Student: The target is a CdiI immunity protein domain-containing protein from an unclassified Achromobacter.

Target sequence: MDIDPDSELEQFLGAYFHEDYDLFGDTIEEIALCYKRVTSPDRIKQVCVEMDAFVAKYGAEAEVVFARHWGSFDPKLWGHSVASFFDELKRVLNR

Starting minibinder sequence: PPNALRIISEVAKEQHRRVIEEGVDLEEALRQIREAARRLGLDPEGSARNLREAVERERRKRAAQ

Backbone model:
């Protein structure tokens, strides 16, 4: 799957995980809850599908591709790979 | 509309700045973001809660300094 500028993943990460992410919270959980509070269940399901598709498509290149598209936020500074960051997001969004 | 999530997050940033840096009343900022969310087809109370929590978090951080 290409990184479609209208994809739910781009809309989520672009709106909430940018250089001013700390406005929305001090933890990944707090930030993700901001998205959840304004977003329909169908869109939440779609973003989770797109996160899985991203990891499956890019594999070992996921870090480079993520940094190219959303590089103002670095999961490594939070102790995460891209895959584990997306696992944490899905855990929060699905509870 | 397209980019609704980005627009509401930018509204939240502006209203947060207005409250924290310019002394605008929080309840007025909450009215503004609810109205913006309605125009965008987003949950107005979810949007207001996000803003309230952002303001309260910043106030707590400043009080602890």
């Amino acid at each position: 799957m290409d990184i479609d500028p209208d994809s739910e993943l781009e809309q989520f990460l672009g709106a909430y995980f940018h250089e001013d992410y700390d406005l929305f919270g001090d933890t990944i959980e707090e930030i993700a809850l901001c998205y959840k509070r304004v977003t329909s269940p169908d869109r939440i399901k779609q973003v989770c599908v797109e996160m899985d598709a991203f990891v499956a498509k890019y594999g070992a290149e996921a870090e480079v591709v993520f940094a190219r598209h959303w590089g103002s936020f670095d999961p490594k500074l939070w102790g995460h790979s891209v895959a584990s960051f997306f696992d944490e997001l899905k855990r929060v969004l699905n509870r | 509309p397209p980019n609704a999530l980005r627009i509401i997050s930018e509204v939240a940033k502006e209203q947060h700045r207005r409250v924290i840096e310019e002394g605008v009343d929080l309840e007025e900022a909450l009215r503004q973001i609810r109205e913006a969310a309605r125009r965008l087809g987003l949950d107005p109370e979810g949007s207001a809660r996000n803003l309230r929590e952002a303001v309260e978090r910043e106030r707590r951080k400043r009080a602890a300094q």

Tutor: All structures and binding outcomes here are predictions, with no experimental measurements behind them.

Student: What does L42→M + A54→V + R57→Q do to the binder?

Tutor: Predicted affinity decreases sharply, so the starting design remains the parent sequence. In binder helix 3, R57 hydrogen-bonds to the backbone of target L23 and F24 and rests against G25, whereas the shorter glutamine only grazes that region. V54 adds contact with target F24 and loop residue M42 settles against target V38, but binder E53 loses its salt bridge to target R37. The lost polar contacts are a plausible cause, though the mutations' effects are mixed together.

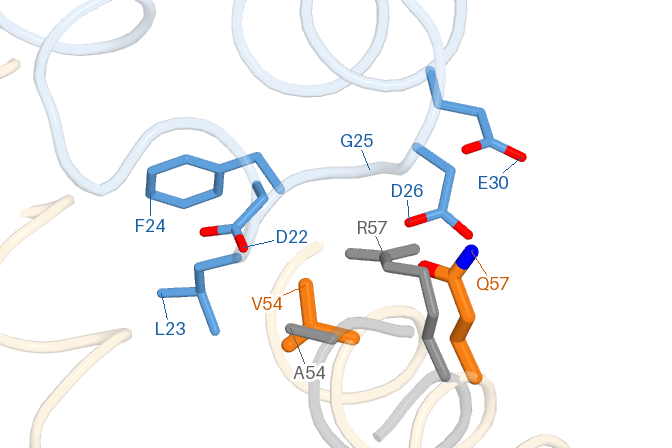
R57→Q and A54→V near target L23, F24, G25 and D26, with old side chains in gray, new ones in orange and target residues in blue. Each close-up shows one of several predicted models, with close polar atoms joined by dashes; the description keeps to bonds found in a majority of the models.

Student: How about H16→L?

Tutor: Predicted affinity decreases. Either side chain at this helix 1 position lies against target L23. Elsewhere, binder S9 and A54 lose their packing against target A15 and L23, while binder D43 and R57 gain some against target V38 and F24. That exchange does not clearly explain the decline.

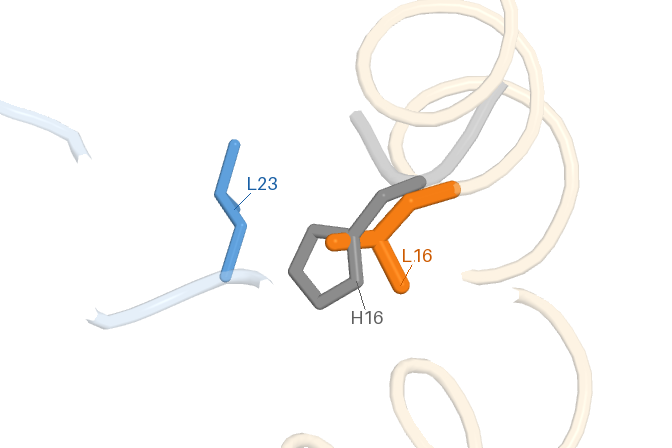
H16→L beside target L23.

Student: And A54→S?

Tutor: Predicted affinity is about the same, and the parent sequence keeps alanine. Its methyl group touches target L23, while serine's hydroxyl hydrogen-bonds to that residue's backbone. The new bond may be offset by packing lost between binder S9 and target A15, and between binder K13 and target D20.

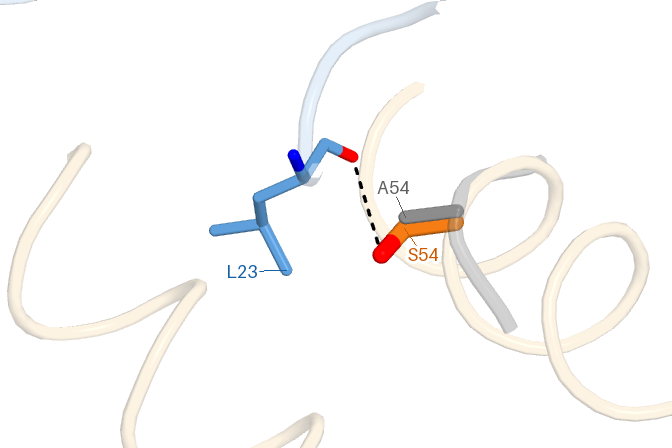
A54→S next to target L23.

Student: What happens with R49→E + K61→R?

Tutor: Predicted affinity increases, and this design becomes the parent sequence. Both positions are in helix 3. Binder R49 holds a positive charge close to target R37, and glutamate keeps the contact while removing the repulsion. R61 preserves lysine's salt bridge to target D26 and adds a hydrogen bond to the backbone of target D22. Either change could account for the gain.

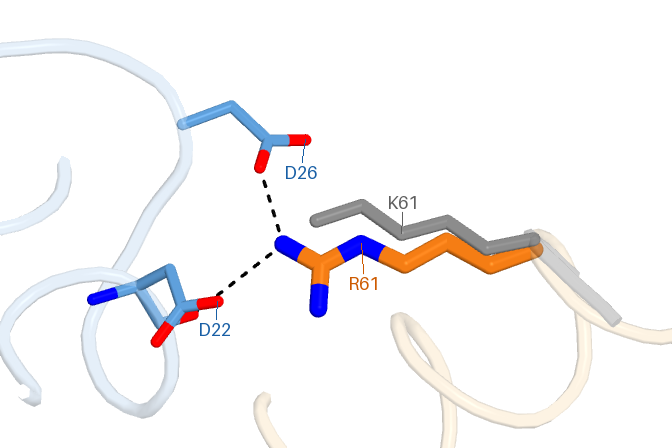
K61→R with target D22 and D26.

Student: What does N50→Q do on that background?

Tutor: It brings a large decrease in predicted affinity. Binder N50 sits against target C34 and R37, hydrogen-bonding to R37 and to the C34 backbone. Glutamine carries the same amide one carbon farther out, which may spoil that fit. The complex cannot be modelled reliably with it, so its contacts are unknown.

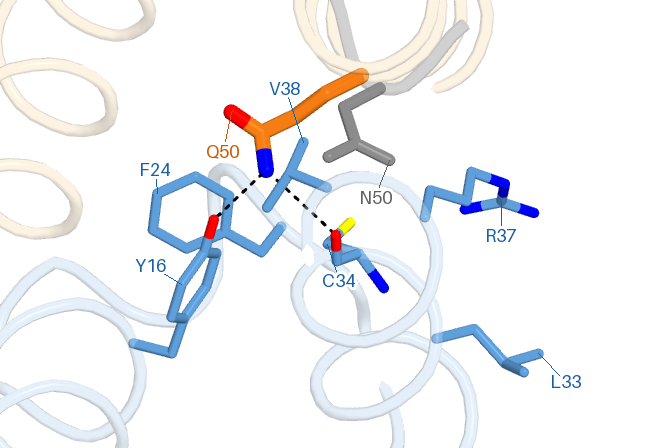
N50→Q among target Y16, F24, C34 and R37.

Student: How does D43→E + R61→E fare?

Tutor: This pair decreases predicted affinity. Either acid at binder loop position 43 touches target V38. E61, however, gives up arginine's bonds to target D22 and D26 and puts a negative charge beside D26, making repulsion a likely contributor. Binder S9 also loses its hydrogen bond to the backbone of target A15.

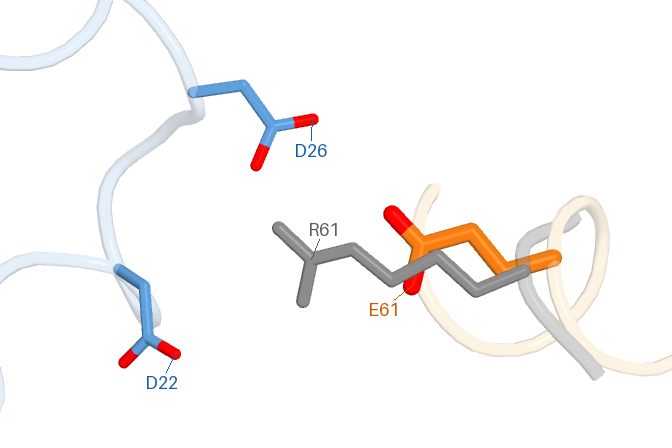
R61→E near target D22 and D26.

Student: What about P1→A + N50→D?

Tutor: Predicted affinity is essentially unchanged, so neither is kept. A1, at the binder's tip, only brushes target D6. D50 stays against target C34 and R37, trading asparagine's hydrogen bonds for a salt bridge to R37. Aspartate is nearly the same size and shape, which may make the trade tolerable.

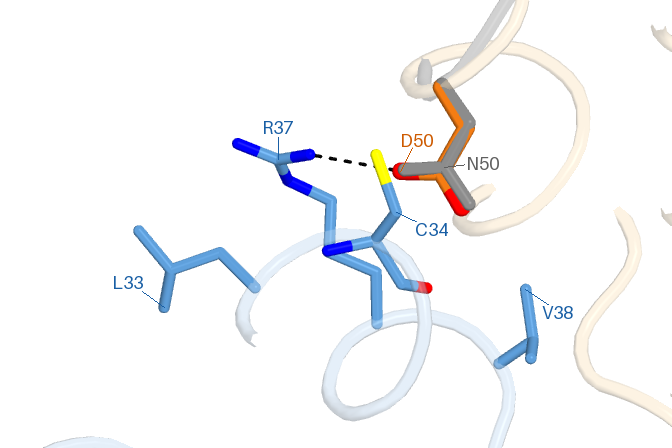
N50→D with target L33, C34, R37 and V38.

Student: And I33→E?

Tutor: Predicted affinity increases, and E33 joins E49 and R61 in the parent sequence. Neither isoleucine nor glutamate at this helix 2 position makes lasting contact with the target, so the interface does not explain the gain. An effect on the binder's own fold or overall charge is possible.

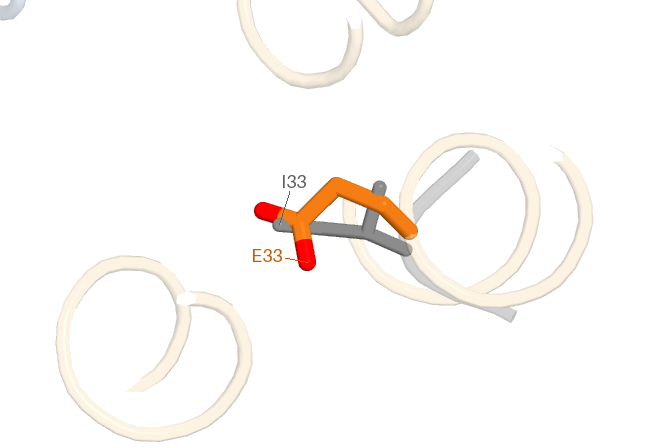
I33→E, with no target residue near enough to be drawn.

Student: What comes of L5→F + D43→Y + R61→L?

Tutor: There is no real change in predicted affinity, and the parent sequence stands. In helix 1, F5 keeps leucine's contacts with target Q11, Y16 and Y35 and also reaches target V38, T39 and R43. Binder Y43 lies along target V38 to S40, with a hydrogen bond between its backbone and that of V38. L61 loses the bonds to target D22 and D26, so gains and losses may cancel.

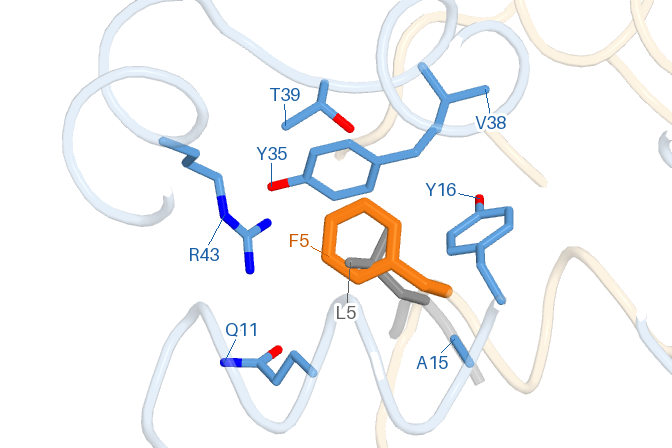
L5→F among target Q11, Y16, Y35, V38, T39 and R43.

Student: Suppose the mutations are R6→K + K13→R + E53→A.

Tutor: Predicted affinity stays about level, and none is carried forward. K6 exchanges a hydrogen bond to the backbone of target G14 for a salt bridge to target E10. R13 retains the salt bridge to target D20, while A53 gives up the one to target R37. That bridge appears dispensable, at least in this combination.

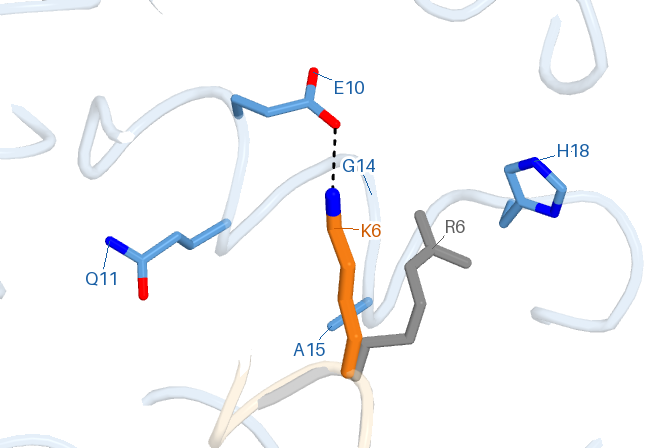
R6→K near target E10, G14 and A15.

Student: What is the effect of E49→L + N50→D?

Tutor: A decrease in predicted affinity. L49 still touches target R37 but offers no complementary charge, and D50 again replaces its hydrogen bonds with a salt bridge to R37. Since D50 is tolerated alongside P1→A, suspicion falls on L49, although this design does not isolate it.

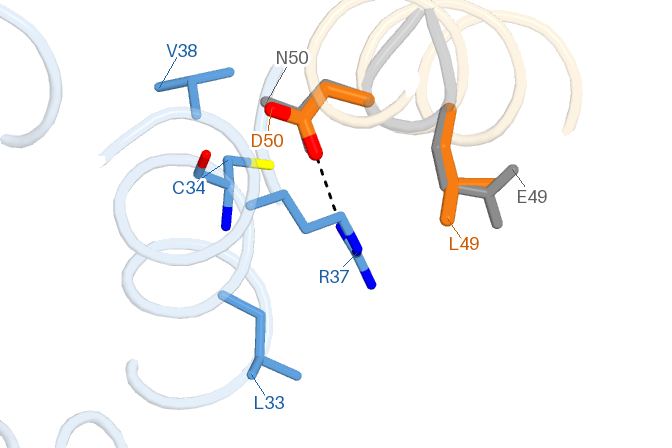
N50→D and E49→L beside target C34 and R37.

Student: What does R57→Q do alone?

Tutor: Predicted affinity decreases steeply. Arginine hydrogen-bonds to the backbone of target L23 and lies against target G25. Glutamine bonds to target D26 instead, and binder A54 loses contact with target L23. This suggests that arginine's long reach helps seat helix 3, and that a hydrogen bond elsewhere is a poor substitute.

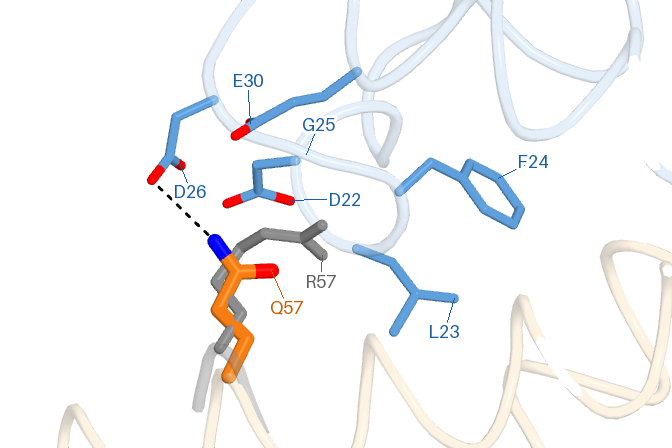
R57→Q with target L23, F24, G25 and D26.

Student: And G46→W?

Tutor: Predicted affinity decreases by a wide margin. This helix 3 glycine lies just within reach of target R37 and V38. Tryptophan presses against R37, while binder E49 loses its contact with that residue. The bulky ring probably crowds a spot where the two proteins approach closely.

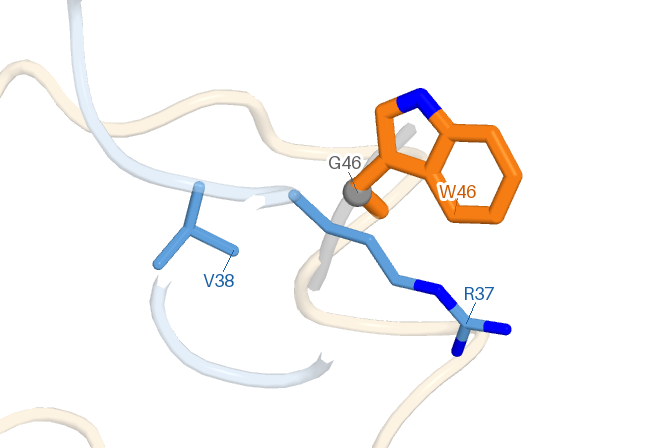
G46→W beside target R37 and V38.

Student: How does I8→L + R57→Q compare with the parent sequence?

Tutor: Its predicted affinity decreases. Q57 again bonds to target D26 in place of the L23 backbone. In helix 1, I8 only skims target Y16, whereas L8 rests on target V38, and binder D43 gains a backbone hydrogen bond to V38. The decline is milder than with R57→Q alone, so L8 may compensate in part.

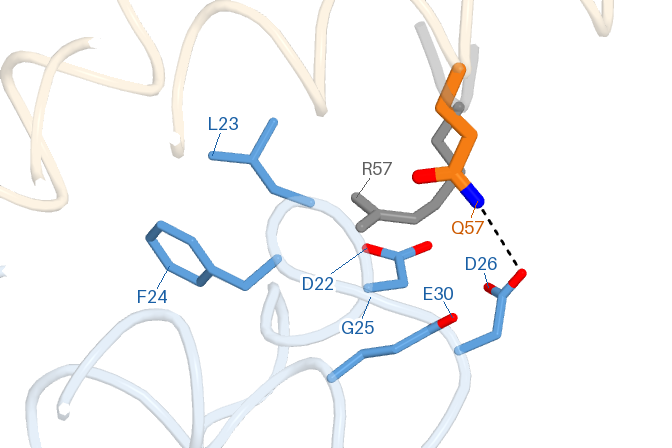
R57→Q near target L23, G25, D26 and E30.

Student: What about R6→L + N50→V + E53→Q?

Tutor: The result is a large decrease in predicted affinity. L6 loses the hydrogen bond to the backbone of target G14. V50 touches target F24, C34 and R37, but its side chain cannot hydrogen-bond, and Q53 loses the salt bridge to R37. Nonpolar contact apparently cannot replace all these polar links at once.

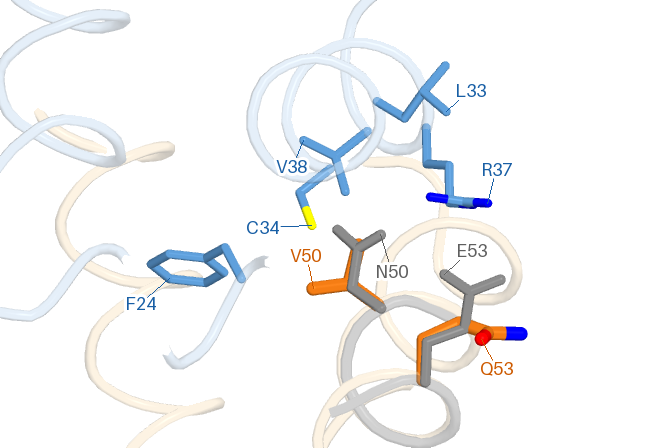
N50→V and E53→Q with target F24, C34 and R37.

Student: And A12→I + N50→Q + R61→L?

Tutor: Here too, predicted affinity decreases greatly. I12 in helix 1 adds packing against target L23 and F24. Q50 keeps the bond to the backbone of target C34 but hydrogen-bonds to target Y16 instead of R37, and L61 lets go of target D22 and D26. Given its effect alone, Q50 is a likely contributor, however reasonable its contacts look.

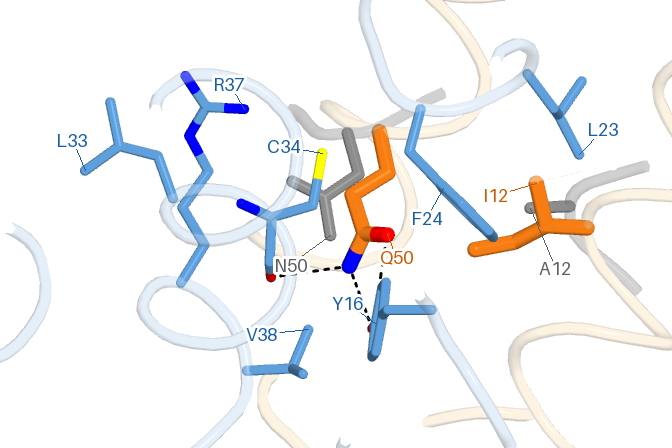
N50→Q and A12→I among target Y16, L23, F24, C34 and R37.

Student: What happens with S9→A + H16→Q + S47→H?

Tutor: Predicted affinity increases, and all three enter the parent sequence. A9 stays against target F24 without serine's hydrogen bond to target A15, and Q16 keeps the contact with target L23. In helix 3, H47 leans on target V38, which serine hardly reaches. Binder R57 gains a hydrogen bond to the backbone of target F24, while binder K13 loses its salt bridge to target D20. Better seating of helix 3 may outweigh the losses, but no single mutation can take the credit.

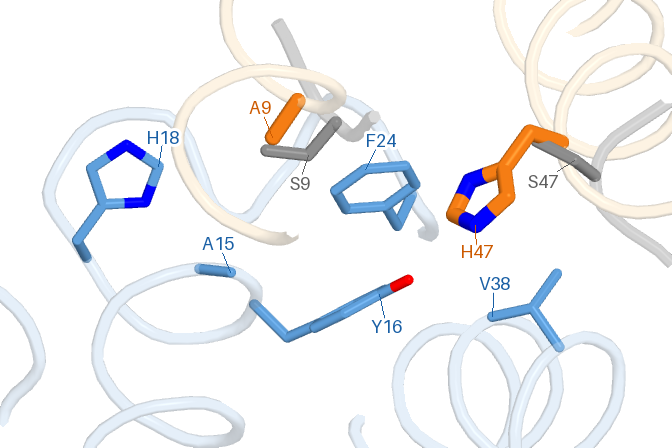
S9→A and S47→H with target A15, F24 and V38.

Student: What does K13→Y do?

Tutor: Predicted affinity hardly moves, so lysine stays. In this parent sequence, binder K13 touches target L23, and tyrosine touches target D20 instead. One packing contact seems to be worth about as much as the other.

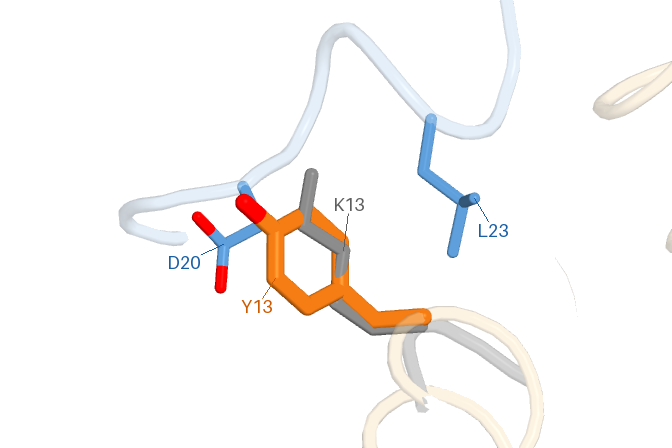
K13→Y near target D20 and L23.

Student: How about G46→D + N50→T + R61→L?

Tutor: Predicted affinity decreases sharply, and the binder is modelled in a different pose. None of the new residues holds a contact with the target. Gone are the bonds from binder N50 to target C34 and R37, and from binder R61 to target D22 and D26. Losing those while adding a side chain at binder position 46 may undermine the original arrangement.

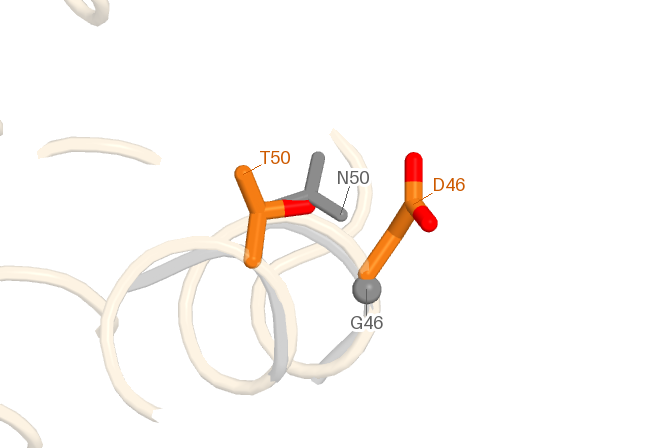
N50→T and G46→D, with the old binder laid onto the new pose and no target residue near enough to be drawn.

Student: Which design is best overall?

Tutor: The one carrying S9→A + H16→Q + I33→E + S47→H + R49→E + K61→R. Its predicted affinity shows a large increase over the starting design, and its interface is modelled with confidence.

Final sequence: PPNALRIIAEVAKEQQRRVIEEGVDLEEALRQEREAARRLGLDPEGHAENLREAVERERRRRAAQ

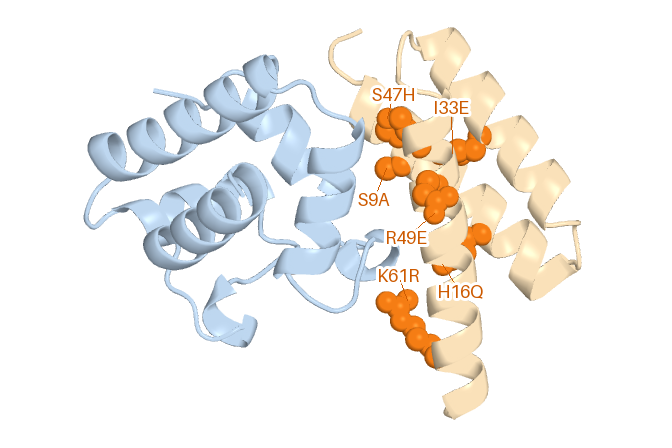
The whole final complex, with the target in pale blue, the binder in pale orange and side chains that differ from the start as orange spheres.

Student: So what does this target want from a binder?

Tutor: The predictions favor an interface anchored by helix 3, most clearly at binder positions 50 and 57. Position 50 suits a short polar side chain facing target C34 and R37: asparagine is retained, and aspartate is tolerated in one combination. Position 57 suits arginine, which reaches the target backbone at L23 and F24. Glutamine alone at either position sharply decreases predicted affinity.

Around those anchors, the predictions favor complementary charge, with binder E49 beside target R37 and binder R61 beside target D26, although those two arrive together. They also favor modest packing, with binder A9 on target F24, Q16 on target L23 and H47 on target V38, again supported only as a group. Binder position 54 accepts a small alanine or serine, and positions 5 and 13 appear to accept aromatic rings. Glutamate at binder position 33 helps for reasons the contacts do not reveal.

The things to avoid are bulk at binder position 46, leucine at 16, like charges facing target D26 or R37, and giving up the anchors' hydrogen bonds in exchange for extra nonpolar contact.